Side-chain replacements in a minibinder against a Hymenobacter cupin domain-containing protein

The target was a cupin domain-containing protein from Hymenobacter, possibly a single domain of it.

Target sequence: MDATFLVKVSEKDTEGRCVIFDTLRPEKVGPALHKHDNCDEWFQVLEGEFKFQAGEEIMRLKVGDTLLVPRGTAHAFVKTSEGAGRLIVMHQPAARMEEYFRTASKLKDQSVEGRRALAASYGTQFVGPALKPD

Starting binder sequence: MKSMKEEAYELAKKYGVKVDKPKNENDEKYLLIEVFIVAIQILRKGLKDKEDEERVEKIARKVLEKLLNSDLFKKEKKVIKL

Predicted complex (target, then binder):
């Protein structure tokens, strides 16, 4: 997955109350379907268009659209437009998601098992396949 | 009656954070003000007394500055590649 996360607001800035990322999405790929046991996740599209799944619902979001995914809700997303896309992603509480992403970026064991074990230790469970862009 | 984005600009003024006027309704800074409003609602959950309120106000100002101030973004670029 070729994704870049810019930490706009660190969990340290908010005493763990939230964390805010600006994530750059150059490819029409996204994470596998997953859920967070320990935080709600909020999205805003800054650039491009994205297909989202939240629970059973499929929806398409364009610049300015937002989506709140409550904790425990399975979700995934994928860029559907040409060119780079960008999302604001906020976790509430921060739930150490910044640490998770940083640790994942340095993980030497890139097997599916290794990545999923790391995710699980931070409260993230993969529960299904990634979305296709169309 | 004020729109949510007009309220966000008033909050920015209250916190002493300069926010340039947007070029259009999809201007990135204009969109990020909505992010700030959502963040403030989160930060104010569970407030119980005046000391917590002052603490949350300090945090909120830092959040707004980091969301909107380009000089802060250049100094605090933390990039994580997955």
């Amino acid at each position: 997955m070729d994704a870049t996360f810019l930490v706009k607001v660190s969990e340290k800035d908010t005493e763990g109350r939230c964390v805010i990322f600006d994530t750059l999405r150059p490819e029409k790929v996204g994470p596998a379907l997953h859920k967070h046991d320990n935080c709600d996740e909020w999205f805003q599209v800054l650039e491009g268009e994205f297909k989202f799944q939240a629970g059973e619902e499929i929806m398409r979001l364009k610049v300015g659209d937002t989506l709140l995914v409550p904790r425990g809700t399975a979700h995934a997303f994928v860029k559907t437009s040409e060119g780079a896309g960008r999302l604001i992603v906020m976790h509430q509480p921060a739930a150490r998601m910044e640490e998770y992403f940083r640790t994942a970026s340095k993980l030497k064991d890139q097997s599916v098992e290794g990545r999923r074990a790391l995710a699980a230790s931070y409260g993230t469970q993969f529960v299904g396949p990634a979305l296709k862009p169309d | 009656m004020k729109s949510m984005k007009e309220e966000a600009y008033e909050l920015a003024k209250k916190y002493g954070v300069k926010v340039d006027k947007p070029k259009n309704e999809n201007d990135e800074k204009y969109l990020l003000i909505e992010v700030f409003i959502v963040a403030i609602q989160i930060l104010r959950k569970g407030l119980k007394d005046k000391e917590d309120e002052e603490r949350v106000e300090k945090i909120a100002r830092k959040v707004l500055e980091k969301l909107l101030n380009s000089d802060l973004f250049k100094k605090e670029k933390k990039v994580i590649k997955l």

All structures and binding effects described here are computed estimates and would need testing by experiment.

The first round made the replacement I42→V in binder helix 2, where isoleucine lay against target M90 and Q92. With I42→V, predicted binding came out stronger than for the starting design, and the variant became the incumbent. Valine kept only Q92, while binder L72 gained contact with target L6. Removing a methyl group may have let the helix settle more comfortably.

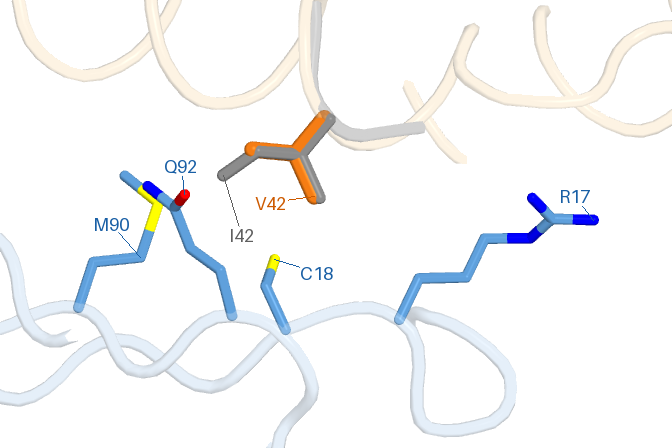
I42→V near target R17, C18, M90 and Q92, with the old side chain gray, the new one orange and target residues blue. Throughout, dashed lines are the polar contacts of just the one model drawn; the text goes by what most predictions agree on, which may be fewer bonds.

The second round combined V38→I + L72→F + V79→I + I80→V. Binder V38 touched target W42 and M90, and L72 touched L6 and K8. In the binder's strand, V79 only grazed the target, whereas I80 paired its backbone with target F5 and rested on V7, F101 and R102. The set was predicted to weaken binding greatly and was dropped. I38 kept its partners and F72 only brushed K8, but I79 took over the contacts of position 80, leaving V80 almost unengaged. The strand had apparently slipped by one residue, although no single replacement could be blamed.

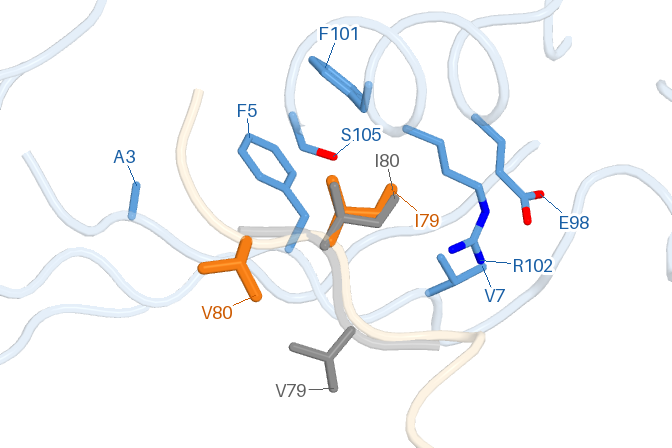
I80→V and V79→I beside target F5, V7, F101 and R102.

The third round tested L31→A + R55→Y + V63→I. Binder L31 lay on target L46 and hydrogen-bonded through its backbone to Q44, R55 formed a salt bridge with target E15, and V63 touched target V9. The predicted outcome was a large loss of affinity, so the incumbent stayed. Y55 hydrogen-bonded to target E15 and R17, and I63 added T14, but A31 lost both L46 and the backbone bond. Uncovering L46 was one plausible cost.

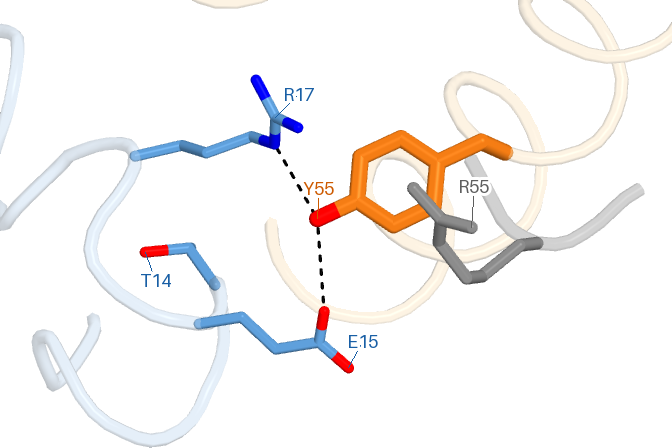
R55→Y beside target T14, E15 and R17.

The fourth round introduced E28→D + L67→A + L82→M. Binder E28 formed a salt bridge with target R86. L67 covered target V9 and I20 and bonded through its backbone to K8, while L82 paired with target A3 and sat among F5, F101, A104 and S105. Swapped into the incumbent, these replacements severely impaired predicted binding and were discarded. The variant could not be placed reliably on the target, so its contacts were unknown. Altering a salt bridge and two hydrophobic anchors together may have removed too much support.

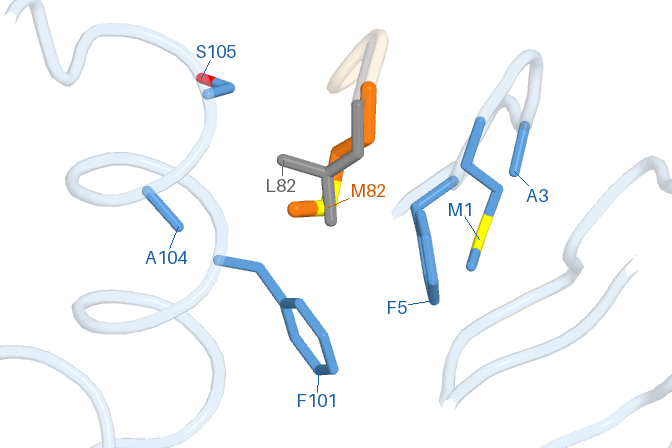
L82→M with target A3, F5, F101, A104 and S105.

The fifth round made L31→H + I59→N + K81→T. Binder L31 met target Q44 and L46, I59 rested on target T14 and E15, and K81 only skirted the surface. In predicted binding against this variant, the incumbent held a large advantage and was retained. The binder shifted, H31 and N59 found no lasting partners, and T81 remained peripheral. Contacts with target R86, I88 and M90 were lost elsewhere. Polar groups at two formerly hydrophobic contacts probably helped unseat the helices.

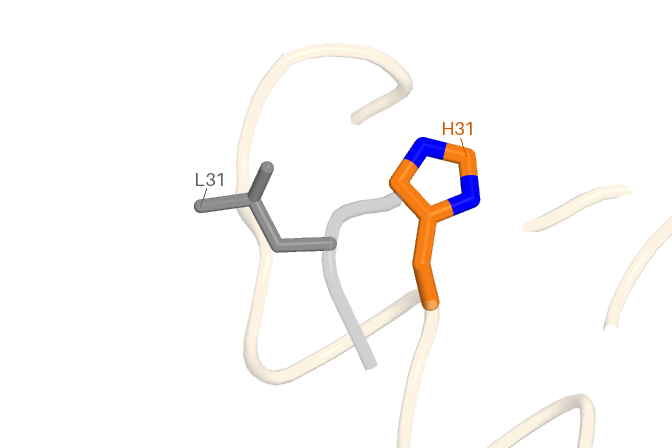
L31→H, with the old binder overlaid on the new pose and no target residue near enough to draw.

The sixth round replaced a helix 2 glutamine that had no stable target contact, Q41→R. With Q41→R, computed binding came out about equal to that of the incumbent, which stayed. Arginine found no partner either, consistent with a position outside the interface. New contacts from binder A39 to target M90 and binder D52 to target R17 brought no evident benefit.

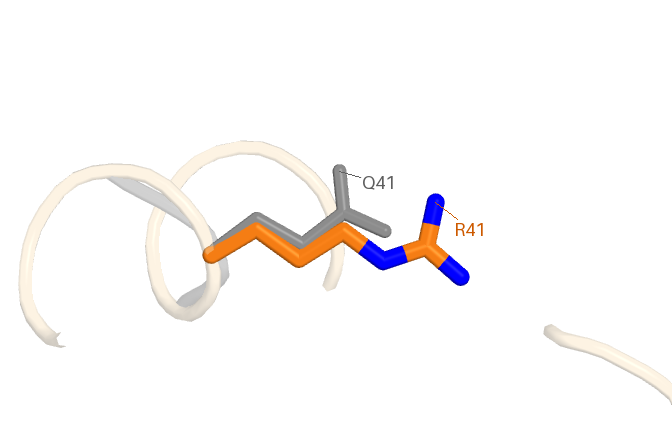
Q41→R, with no target residue close enough to be shown.

The seventh round combined L11→R + L47→A + N69→E + K77→E. Neither binder leucine engaged the target, N69 grazed target K8, and the backbone of K77 hydrogen-bonded to target R102. The set was expected to strengthen binding, and all four replacements were carried forward. Contacts at these positions were unchanged, but the A39 and D52 contacts of the preceding round reappeared, and binder I59 reached target R17. Glutamates near the positive target residues K8 and R102 may have improved the electrostatics, although the contacts did not single out a cause.

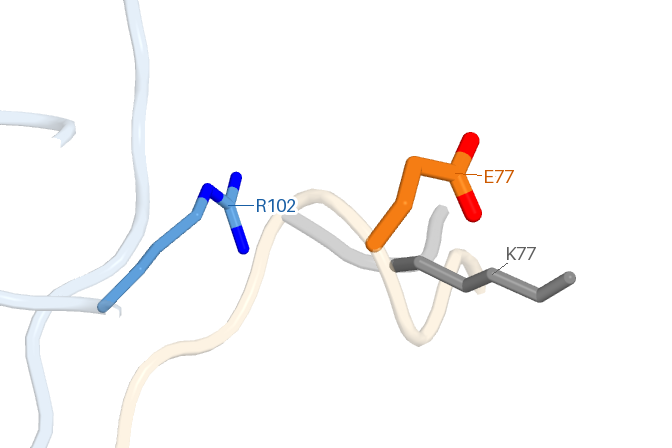
K77→E beside target R102.

The eighth round tested L43→W in helix 2, where the binder leucine leaned on target R17. The predicted outcome was a loss of affinity, and leucine was kept. Tryptophan spread across target T14, R17 and C18, so the broader contact brought no advantage. A rigid ring may have fitted this edge of the site less well than an aliphatic chain.

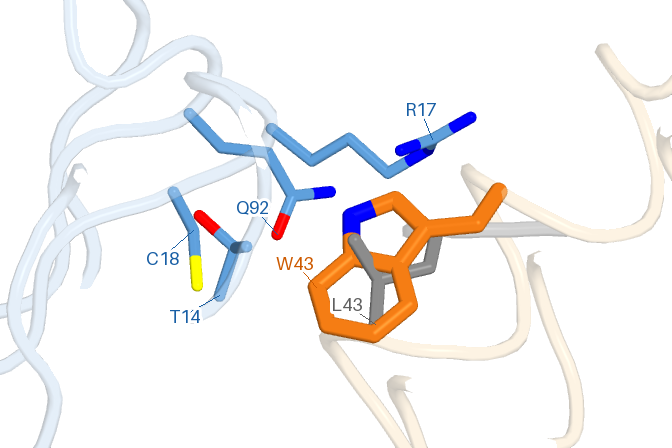
L43→W among target T14, R17, C18 and Q92.

The ninth round introduced V38→D + I59→V + L67→V + L72→K. Binder V38 touched target W42 and M90, I59 touched T14 and R17, L67 covered V9 and I20, and L72 met L6 and K8. Placed in the incumbent, the set sharply impaired modelled binding and was not kept. D38 lost M90, V59 lost R17, V67 retained only the backbone bond to K8, and K72 just brushed L6. Packing thinned at every altered position, and a carboxylate against target W42 was probably costly to shield from water.

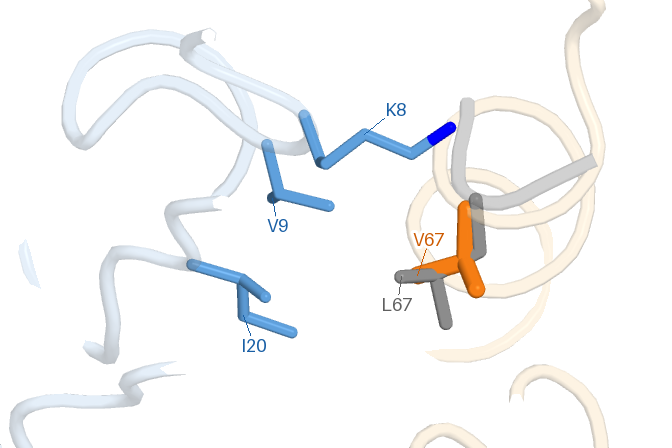
L67→V near target K8, V9 and I20.

The tenth round returned to the binder leucine lying on target R17, with L43→Y. Comparing L43→Y with the incumbent, predicted binding strongly favored the incumbent, which stayed. Tyrosine touched target R17 and C18, and the backbone of binder A39 gained a hydrogen bond to target Q92. Both aromatic residues had now fared worse than leucine, suggesting a problem of shape more than size, since the smaller ring did more harm.

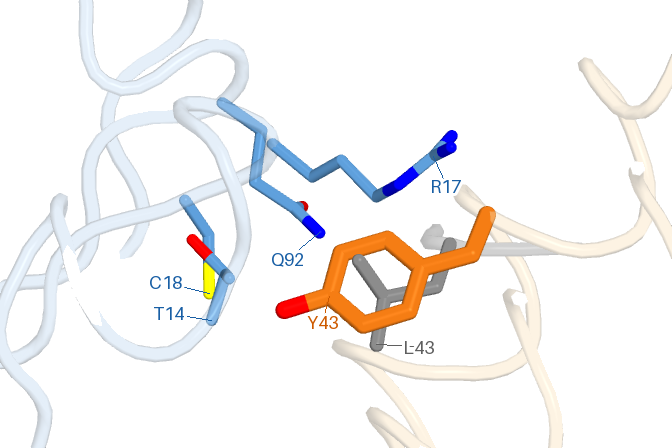
L43→Y among target T14, R17, C18 and Q92.

The eleventh round made V35→L in binder helix 2, where valine sat against I20, W42 and I88 on the target's strands. With V35→L, predicted binding came out weaker than for the incumbent, and the replacement was dropped. Despite being longer, leucine kept only I88. The helix probably ran too close to the target here to accommodate it well.

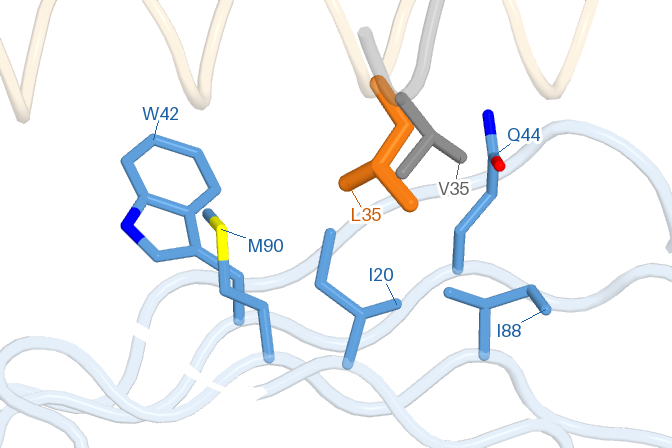
V35→L facing target I20, W42 and I88.

The twelfth round combined D20→E + V35→A + I40→Y. Of these binder residues, only V35 steadily touched the target, at I20, W42 and I88. The calculation suggested that the set strengthened binding, and it became the incumbent. E20 and Y40 made no stable target contact, and A35 touched only target W42. Nearby, however, binder N26 gained target V63, E28 gained L46, and L31 gained G64. A smaller residue at 35 may have let the helix seat more closely, although its effect was not separated from those of the other two replacements.

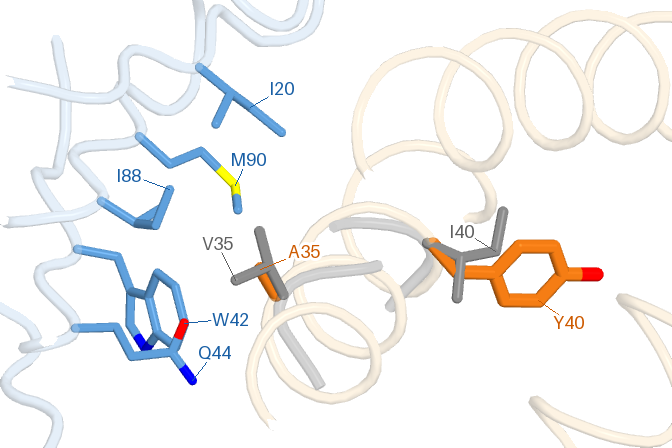
V35→A and I40→Y, shown with target I20, W42, Q44, I88 and M90.

The thirteenth round tested A35→Y, replacing the binder alanine that rested on target W42. The predicted outcome was reduced affinity, so alanine remained. Tyrosine reached target I20, W42, Q44, I88 and M90 and hydrogen-bonded to the backbone of W42 and M90. Meanwhile binder E28 lost target L46, and V38 lost M90. As with leucine, extra bulk here seemed to disturb the seating of the helix, outweighing the ring's own contacts.

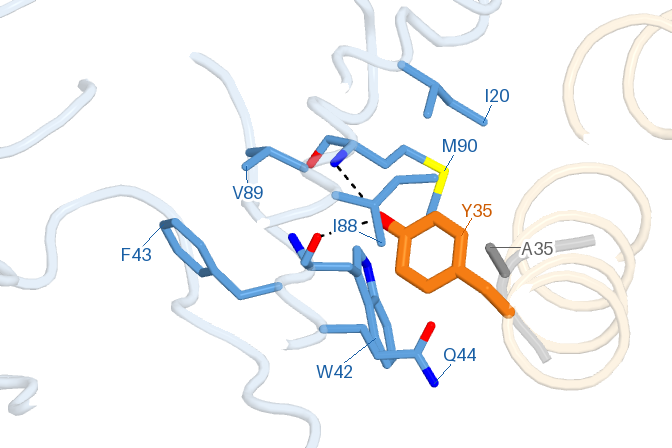
A35→Y among target I20, W42, Q44, I88 and M90.

The fourteenth round introduced V79→A in the binder's strand, where valine only lightly touched target T4, F5 and L6. Swapped into the incumbent, V79→A did not appreciably alter predicted binding and was not adopted. Alanine grazed the same residues, although binder E77 lost its backbone bond to target R102. The side chain at 79 evidently contributed little.

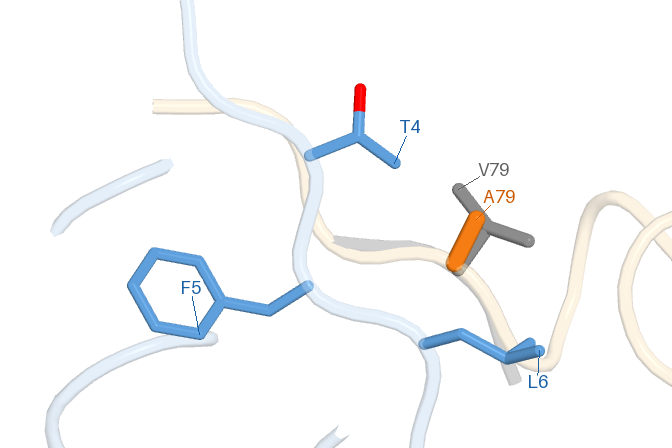
V79→A alongside target T4, F5 and L6.

The fifteenth round made R55→Y alone. The binder arginine lay against target E15 in a salt bridge, but was also near the like-charged R17. Between R55→Y and the incumbent, predicted binding was roughly a tie, and arginine stayed. Tyrosine packed against E15 and hydrogen-bonded to it, while binder I59 lost that partner. Relief of repulsion may have offset the missing salt bridge. The result also pointed toward L31→A or V63→I as the source of the third round's loss, though the incumbent had since changed.

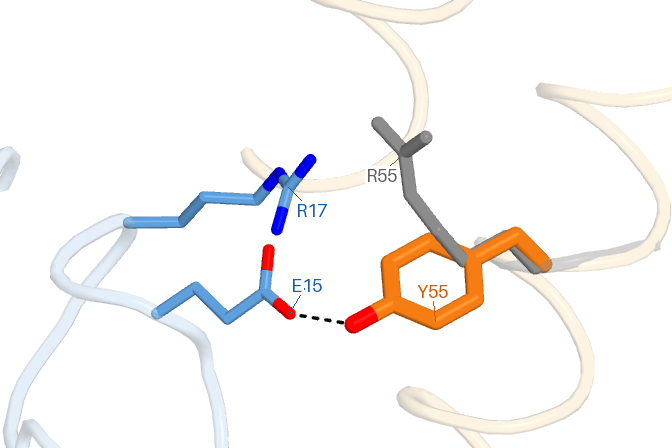
R55→Y beside target E15 and R17.

The sixteenth round combined M4→N + Y15→L + L72→G, at binder positions with no persistent target contact in the incumbent. With these replacements, modelled binding came out about the same, and none was kept. N4 and L15 stayed clear of the target, and G72 grazed target L6. Binder F73 gained target T4 and D22, A39 bonded to Q92, and L31 lost G64. The loop around position 72 appeared able to rearrange at little net cost.

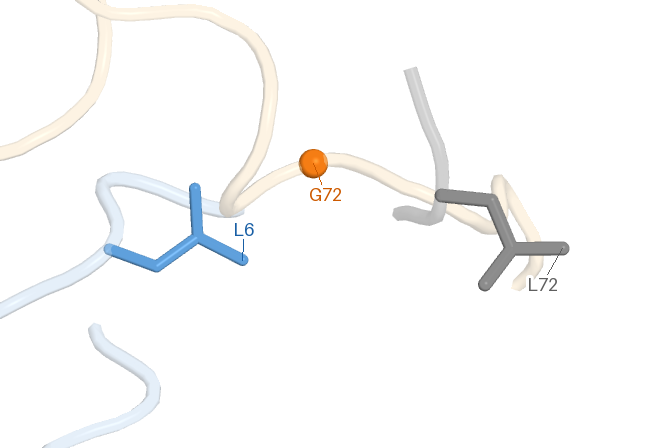
L72→G near target L6, with the old binder overlaid on the new pose.

The seventeenth round tested L31→K + V56→I + I59→S + D71→N. Binder L31 lay on target L46 and G64 with its backbone bonded to Q44, and I59 rested on target T14 and E15. V56 grazed target R17, and D71 had no regular partner. The set was predicted to weaken binding drastically and was discarded. No dependable binding arrangement emerged. As in the fifth round, positions 31 and 59 had both become polar, suggesting that at least one needed a hydrophobic side chain.

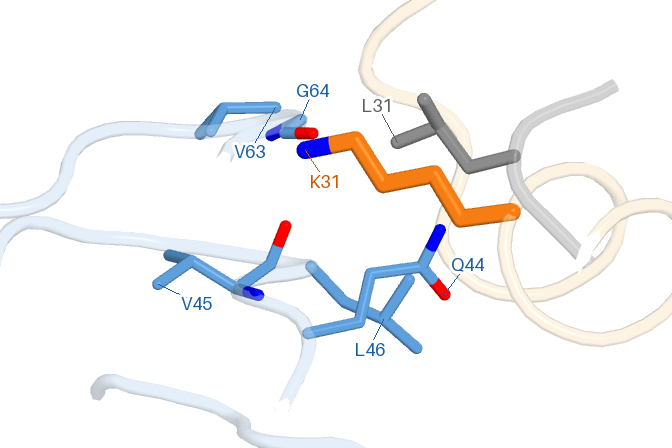
L31→K near target Q44, L46 and G64, with the variant overlaid on the earlier design's pose.

The eighteenth round made E34→Q in binder helix 2, where glutamate only skimmed target W42, Q44, G64 and T66. The predicted outcome was essentially no change in affinity, and the incumbent stayed. Glutamine settled against W42, but neither that contact nor the removal of the charge seemed to matter much.

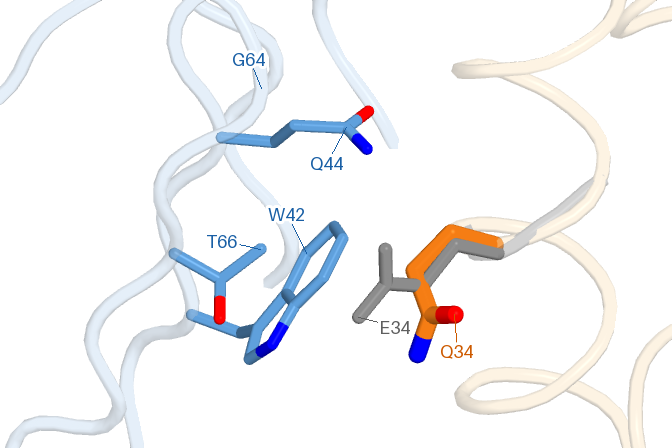
E34→Q near target W42, Q44, G64 and T66.

The best design overall was that of the twelfth round, carrying L11→R + D20→E + V35→A + I40→Y + I42→V + L47→A + N69→E + K77→E. It was predicted to bind far better than the starting design, with a confidently modelled interface.

Final binder sequence: MKSMKEEAYERAKKYGVKVEKPKNENDEKYLLIEAFIVAYQVLRKGAKDKEDEERVEKIARKVLEKLLESDLFKKEEKVIKL

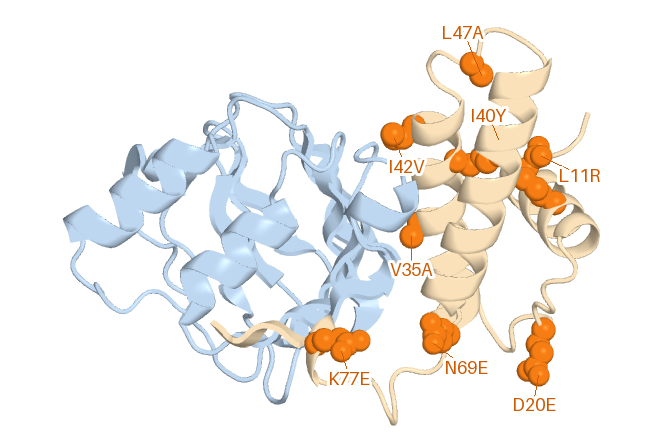
The final complex, with the target pale blue, the binder pale orange and side chains that differ from the start as orange spheres.

Taken together, the predictions favored a binder that laid compact hydrophobic side chains of helix 2 across the target's strands: A35 on target W42, V38 on W42 and M90, A39 on M90, and V42 on Q92. Leucines flanked this patch, with binder L31 on target L46, L32 on I88, and L43 on R17. In helix 3, the favored design kept aliphatic residues, with binder I59 on target T14 and E15, V63 on V9, and L67 on V9 and I20. Its terminal strand paired with target A3, F5 and V7, placing binder I80 and L82 against target F5 and F101. Salt bridges joined binder E28 to target R86, K66 to D13, and R55 to E15, although tyrosine served about equally at 55.

The predictions disfavored leucine or tyrosine at binder position 35 and aromatic rings at 43, even where these added contacts. They also disfavored shortening or adding polarity at 31, 59 and 67, charge at 38, and a shift in strand register, although that evidence came only from combined replacements. The substitutions tried singly at 34, 41 and 79 made little predicted difference.